The starting design is a 119-residue nanobody that rests its three CDR loops on a mostly helical surface of the target, a transcriptional regulator with an XRE-family HTH domain.

Target: MRPRNNAAMQRYREEYHRCCGDLVRQLRTEKGWSLADFSRETGISVPWLRKFEENRLTTNYSMRLQMQMVQALGFGVMEIHQFYKRVDEMTETSVGPPPWLINNKKERTSKMGGSDRGSS

Starting design: QVQLQESGGGLVQSGGSLRLSCAASRNILLLYELGWYRQAPGNQRELVASITFRGDTDYVDSVKGRFTISRDIAENTVYLQMNSLNPEDTAVYYCKGNFDLTRFNYDYWGKGTQVTVSS

A model of the two together, with the target as the first chain:
């Protein structure tokens, strides 16, 4: 296994999820909603919502549930990209740009070798 | 909700330095624009310096080159380094946080910390 940006990719993904949870919590609390209120508005269980906001979910298999939460917070079809754009900005500010974008910019201009289809 | 607590104010002689701190009750520095405002007796509260969640800074002309706003995201704290202080800098200094995303716009203020510059 060659040295890749696996640690950097993991750090970026972990921070992305942390930022997403922080933003959801911020928006929920500014609306004056308890987790019980949020659960009622989304149909999502309180334990799941708590784990999401605290970045304790182990997978992102709940993308549909994430979008339900974000829509309930006020991000309709025309606005939902602004939520995720903000999460990207928060993540990049915290840990730097996505590692796969860095690999595309400067370090590969002169080389023809090496597929970048590694782990993700 | 979000609570902001200023510290570091006090009495200092002209030409001296002080460092103010603003500690937030939650990790908000990636969410909020943070800023320092000041109000001297009889005057309106005025912006001194600000820092966006992205880290971009701005200053009022009267403090450029003397004051520096900075932050420590891990410590959830924003700082104002004040150098070359003069009596005109005497005021209560307030920390302000603003959250602004689409239709969501919320302001929070600290209680303030007194800075007094003697001649």
């Amino acid at each position: 296994m060659r040295p890749r940006n696996n640690a950097a990719m993991q750090r970026y993904r972990e921070e992305y999820h942390r930022c997403c949870g922080d933003l959801v919590r911020q928006l929920r609390t500014e609306k004056g909603w308890s987790l019980a209120d949020f659960s009622r508005e989304t149909g999502i269980s309180v334990p799941w919502l708590r784990k999401f906001e605290e970045n304790r979910l182990t997978t992102n298999y709940s993308m549909r549930l994430q979008m339900q939460m974000v829509q309930a917070l006020g991000f309709g079809v025309m606005e939902i990209h602004q939520f995720y754009k903000r999460v990207d900005e928060m993540t990049e500010t915290s840990v730097g740009p996505p590692p796969w974008l860095i690999n595309n910019k400067k370090e590969r201009t002169s080389k023809m070798g090496g597929s970048d289809r590694g782990s993700s | 909700q979000v609570q902001l607590q200023e510290s570091g104010g006090g009495l200092v002689q002209s030409g001296g330095s002080l460092r103010l701190s603003c500690a937030a009750s939650r990790n908000i520095l990636l969410l909020y624009e943070l800023g320092w405002y000041r109000q001297a007796p009889g005057n309106q509260r005025e912006l001194v310096a600000s820092i966006t969640f992205r880290g971009d800074t701005d200053y009022v002309d009267s403090v450029k080159g003397r004051f520096t706003i900075s932050r420590d995201i891990a410590e959830n704290t924003v700082y104002l380094q004040m150098n070359s202080l003069n009596p005109e800098d005497t005021a209560v200094y307030y920390c302000k946080g603003n959250f602004d995303l689409t239709r969501f716009n919320y302001d929070y203020w600290g209680k303030g910390t007194q800075v007094t510059v003697s001649s």

All structures and effects on binding are computed from a model's assessment of the interface, not measured. Numbering is sequential along each chain, and residues are the binder's unless marked as the target's.

From CDR3, F99, L101 and F104 cover a hydrophobic patch of target L23, L27 and F75, while Y106 and Y108 lie against target E30. In CDR1, L30 and L31 meet target M90. Salt bridges join R54 to target E89 and R103 to target E79. Each step is made from, and compared with, the best design so far, called the reference.

It would seem that the first mutation, L30I, leaves predicted affinity where it was. Isoleucine sits against target M90 and T93 as leucine does, suggesting that either aliphatic shape fits. T102 gains a hydrogen bond to target Q82, but the reference is unchanged.

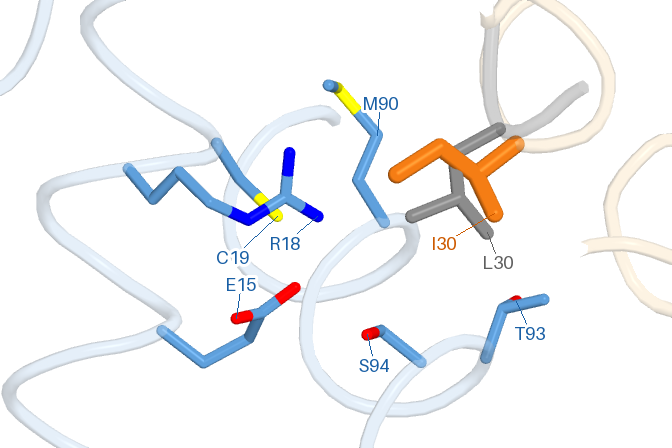
L30I near target M90 and T93, with the old side chain gray, the new one orange and target residues blue. Only one of the repeated predictions is pictured each time, with dashes for its possible hydrogen bonds; the discussion ignores those that don't recur across predictions.

With F53K, F99I, D100K and L101Y, modelled affinity is diminished. In the reference, F53, L101 and the D100 backbone touch target R86, and F99 covers target L23 and L27. The variant has no reliable pose. Lysines near an arginine and a reshaped hydrophobic core could each contribute.

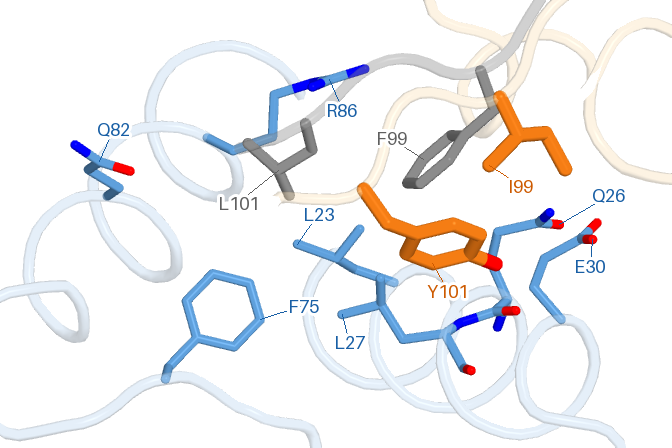
L101Y and F99I overlaid on the earlier pose, with target L23, L27, F75 and R86.

As a result of R26L, expected affinity decreases. This CDR1 arginine hydrogen-bonds to target Q26 despite the nearby positive charge of target R25. Leucine's side chain cannot make that bond, which may matter more than the repulsion, though the variant's placement is uncertain.

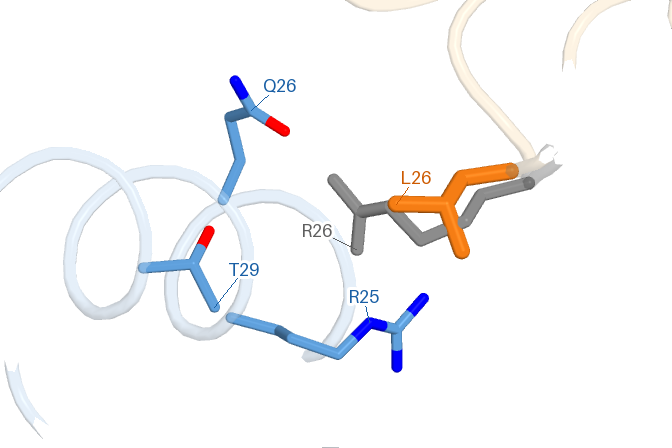
R26L beside target R25, Q26 and T29.

Together, N27Y, L30H, F53R and F104L appear to lower predicted affinity. N27 only grazes target D22, but L30 lies on target M90, F53 on target R86 and E89, and F104 on target L27 and F75. Lost nonpolar packing is plausible, with no dependable structure to confirm it.

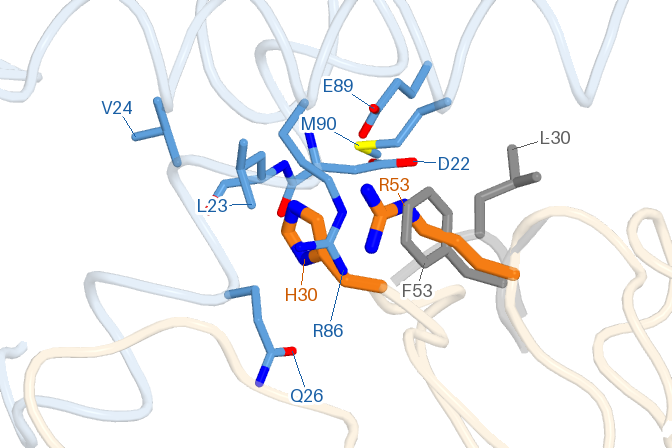
L30H and F53R superimposed on the earlier pose, with target L23, R86, E89 and M90.

For Y106L, computed affinity falls below the reference. The tyrosine rests on target E30, whereas the leucine variant cannot be placed with confidence. A purely aliphatic side chain may be a poor partner for that glutamate.

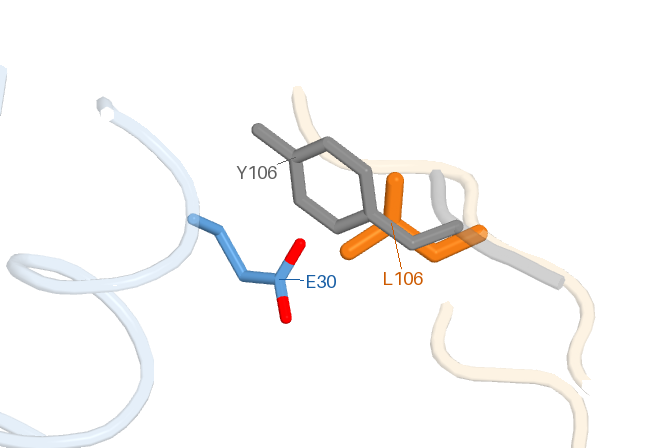
Y106L next to target E30.

As a result of D100S, predicted affinity increases, and this variant becomes the reference. Both residues bond to target R86 through their backbone, so the contacts do not explain the gain. A small, neutral side chain may simply suit this part of CDR3.

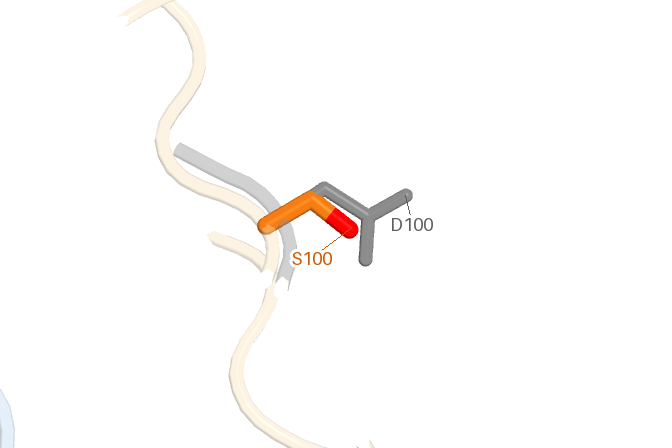
D100S, with no target residue near enough to draw.

It would seem that L30E, L101A, F104G and Y108L leave modelled affinity far lower, with no clear pose. Alanine and glycine remove most of the bulk covering target L23, L27 and F75. Glutamate puts a charge where L30 meets target M90, and leucine lacks the hydroxyl Y108 offers target E30. These effects cannot be separated.

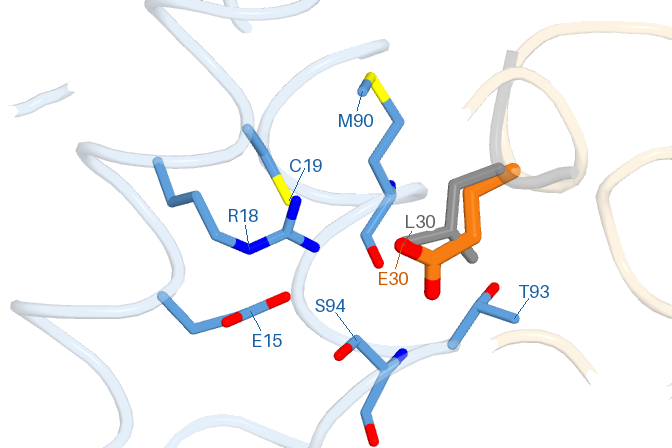
L30E mapped onto the earlier pose, near target E15, M90 and T93.

With Y32M, S100R, Y106S and Y108M, expected affinity is greatly diminished. All three tyrosines contact target E30 in the reference, and the S100 backbone bonds to target R86. The new geometry is unresolved, but stripping those rings or adding a positive charge near that arginine could be costly.

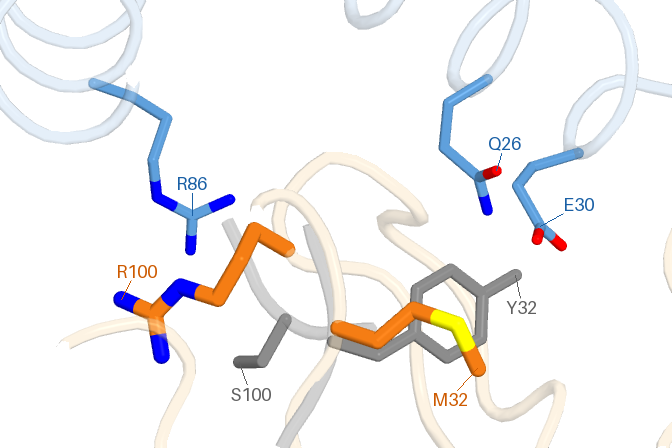
S100R and Y32M overlaid on the earlier pose, with target Q26, E30 and R86.

Following F99Y, predicted affinity drops sharply and the pose becomes unreliable. F99 nestles among target L23, Q26 and L27. Tyrosine adds only a hydroxyl, which suggests that this largely nonpolar site has little tolerance for a polar group.

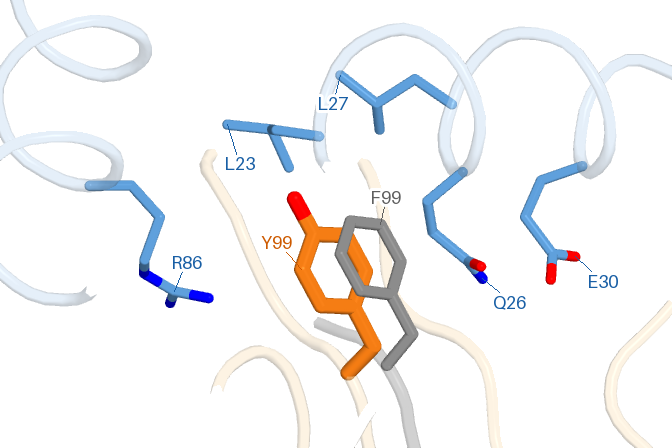
F99Y among target L23, Q26, L27 and E30.

The combination L30F, R54L, F99M and Y106N appears to leave computed affinity much lower. It removes the charge that pairs R54 with target E89 and the ring at target L23 and L27, and alters the side chains facing target M90 and E30. No trustworthy pose emerges, and no single mutation can be blamed.

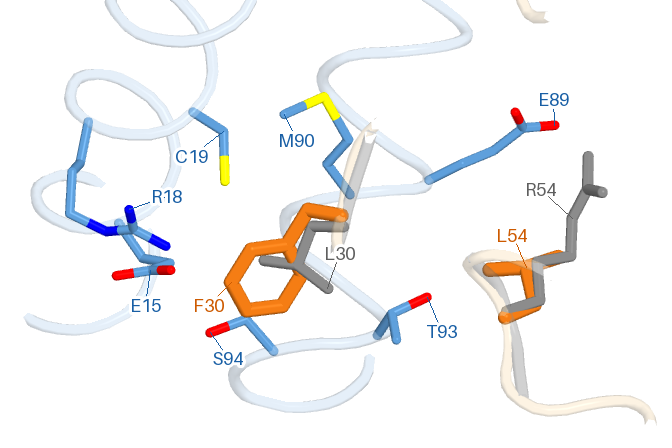
L30F and R54L placed on the earlier pose, with target E89, M90 and T93.

For Y106F, predicted affinity is retained, and the reference stands. The ring still lies on target E30, so the hydroxyl seems dispensable here. Elsewhere, L101 picks up target Q82 while L30 loses target M90.

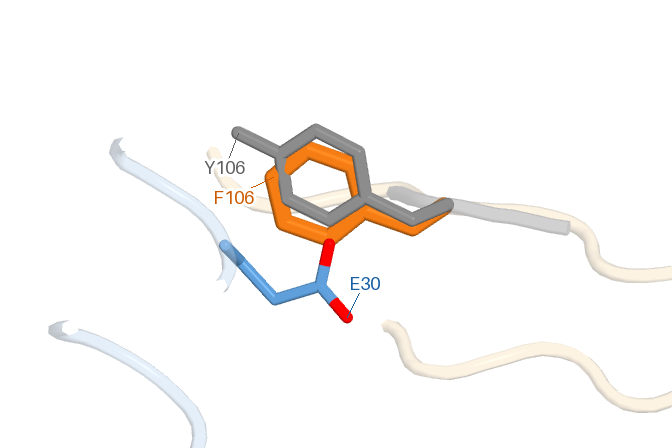
Y106F beside target E30.

As a result of L30V, L31Y, F99L and Y106W, modelled affinity decreases steeply. L31 and F99 share target L23 and Q26, while L30 touches target M90 and Y106 touches target E30. The replacements are largely hydrophobic, so shape may be the difficulty, although their placement is in doubt.

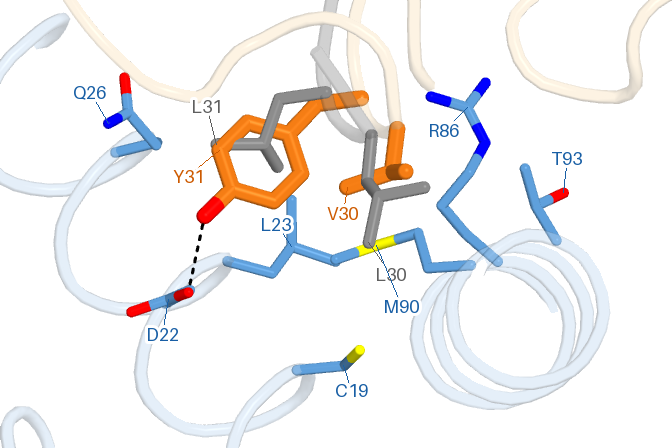
L31Y and L30V with target L23, Q26, M90 and T93.

It would seem that F99H leaves expected affinity far lower, without a settled pose. Histidine brings a smaller, more polar ring to the position facing target L23 and L27. As with tyrosine, the likely problem is polarity against these leucines.

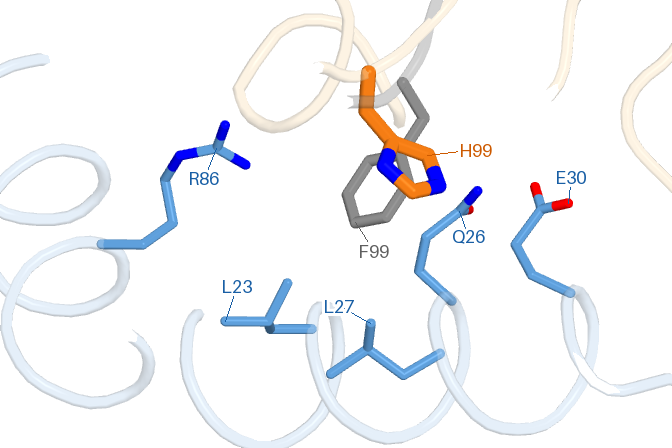
F99H superimposed on the earlier pose, with target L23, Q26 and L27.

With L30R, R54P, L101P and Y106N, predicted affinity is far below the reference. The original residues engage target M90, E89, F75 and E30, respectively. The variant gives no credible pose, but it gives up the R54 charge, and the prolines may distort CDR2 and CDR3.

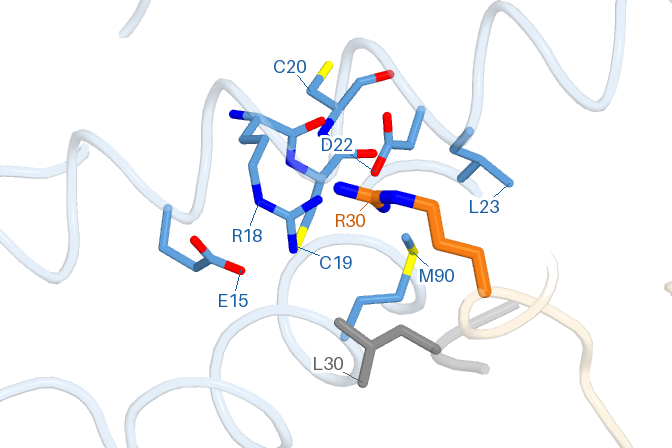
L30R overlaid on the earlier pose, near target R18, D22 and M90.

As a result of Y32R, computed affinity increases greatly, and the mutation is carried forward. Tyrosine hydrogen-bonds to target Q26 and E30; arginine instead lies along target R86, despite their like charges, and forms a salt bridge with target E89. The rest of CDR1 changes partners too. R26 gains packing on target R25, N27 bonds to target D22 and L29 reaches target M90, while L30 leaves target T93 and L31 leaves target L23 and Q26. The gain may owe as much to this rearrangement as to the salt bridge.

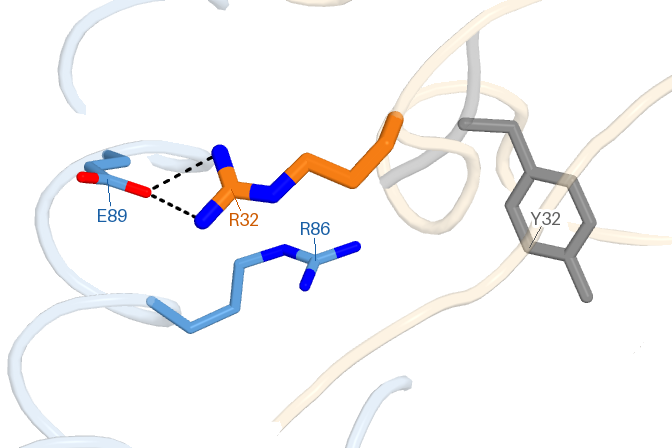
Y32R with target R86 and E89, the old binder overlaid on the new pose.

T102G appears to leave predicted affinity about level and is not kept. Threonine's packing against target F75 and Q82 gives way to a backbone hydrogen bond to the latter. F104 gains target E30 and R103 loses its bond to the target G74 backbone, so the changes may offset one another.

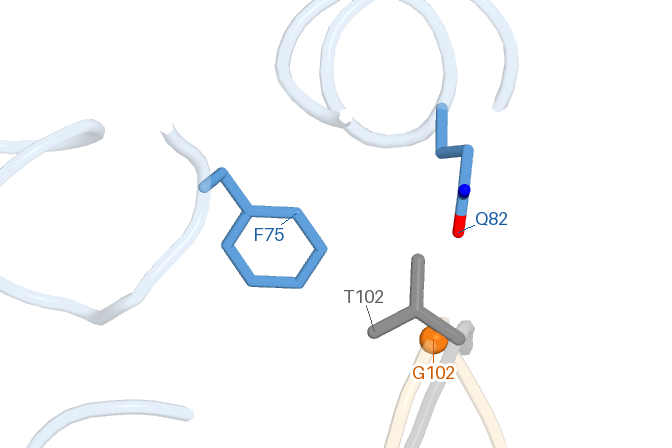
T102G next to target F75 and Q82.

With R32N, F53L, D56T and Y106T, modelled affinity is improved, and all four enter the reference. N32 gives up the salt bridge and only brushes target R86. L53 keeps target E89 but releases target M90 and T93, and position 56 has no stable contact before or after. T106 hydrogen-bonds to target E30 in place of ring packing, and F99 and F104 now press on that glutamate as Y108 stops doing so. The new bond or relief of charge repulsion may help, but the step isolates neither.

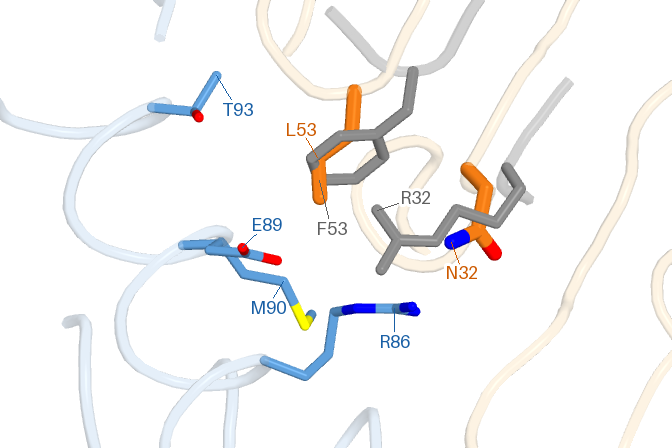
F53L and R32N with target R86, E89, M90 and T93.

After F104Y, expected affinity holds, and the reference stays. The ring keeps target L27, E30, K31 and F75 and adds a hydrogen bond to the target L73 backbone, while R26 loses packing on target T29. An available partner may explain why a hydroxyl is tolerated here and not at position 99.

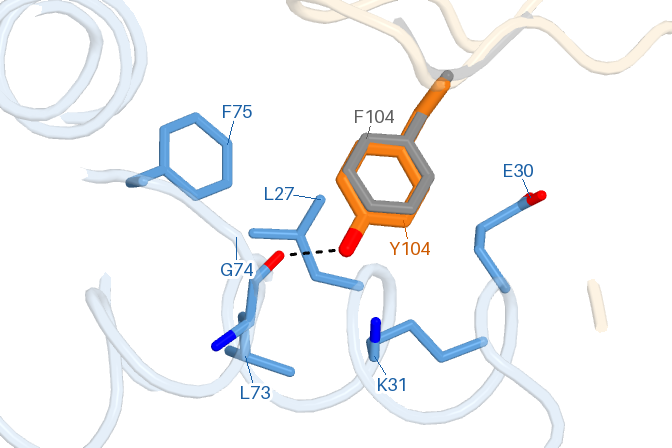
F104Y among target L27, K31, L73 and F75.

The best design overall carries Y32N, F53L, D56T, D100S and Y106T. Its predicted affinity is far above that of the start, and its interface is modelled with confidence.

Final design: QVQLQESGGGLVQSGGSLRLSCAASRNILLLNELGWYRQAPGNQRELVASITLRGTTDYVDSVKGRFTISRDIAENTVYLQMNSLNPEDTAVYYCKGNFSLTRFNTDYWGKGTQVTVSS

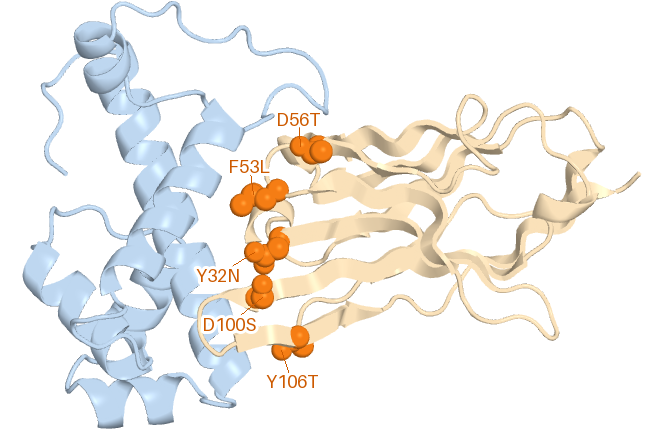
The final complex, with the target pale blue, the binder pale orange and side chains that differ from the start as orange spheres.

The predictions favor a hydrophobic CDR3 core of F99, L101 and F104 over target L23, L27 and F75. Phenylalanine is preferred at 99, whereas 104 also accepts tyrosine. Serine does better than aspartate at 100, where the backbone holds target R86. Facing target E30, position 106 suits tyrosine or phenylalanine or, alongside other mutations, a hydrogen-bonding threonine, with Y108 supplying a further bond.

Around this core, the favored design sets L29 and L30 on target M90, bonds R26 and N27 to target Q26 and D22, and pairs R54 and R103 with target E89 and E79. The better designs have arginine or asparagine rather than tyrosine at 32. The predictions argue against polar rings at 99, leucine at 26 or 106, and replacing several core packing residues at once.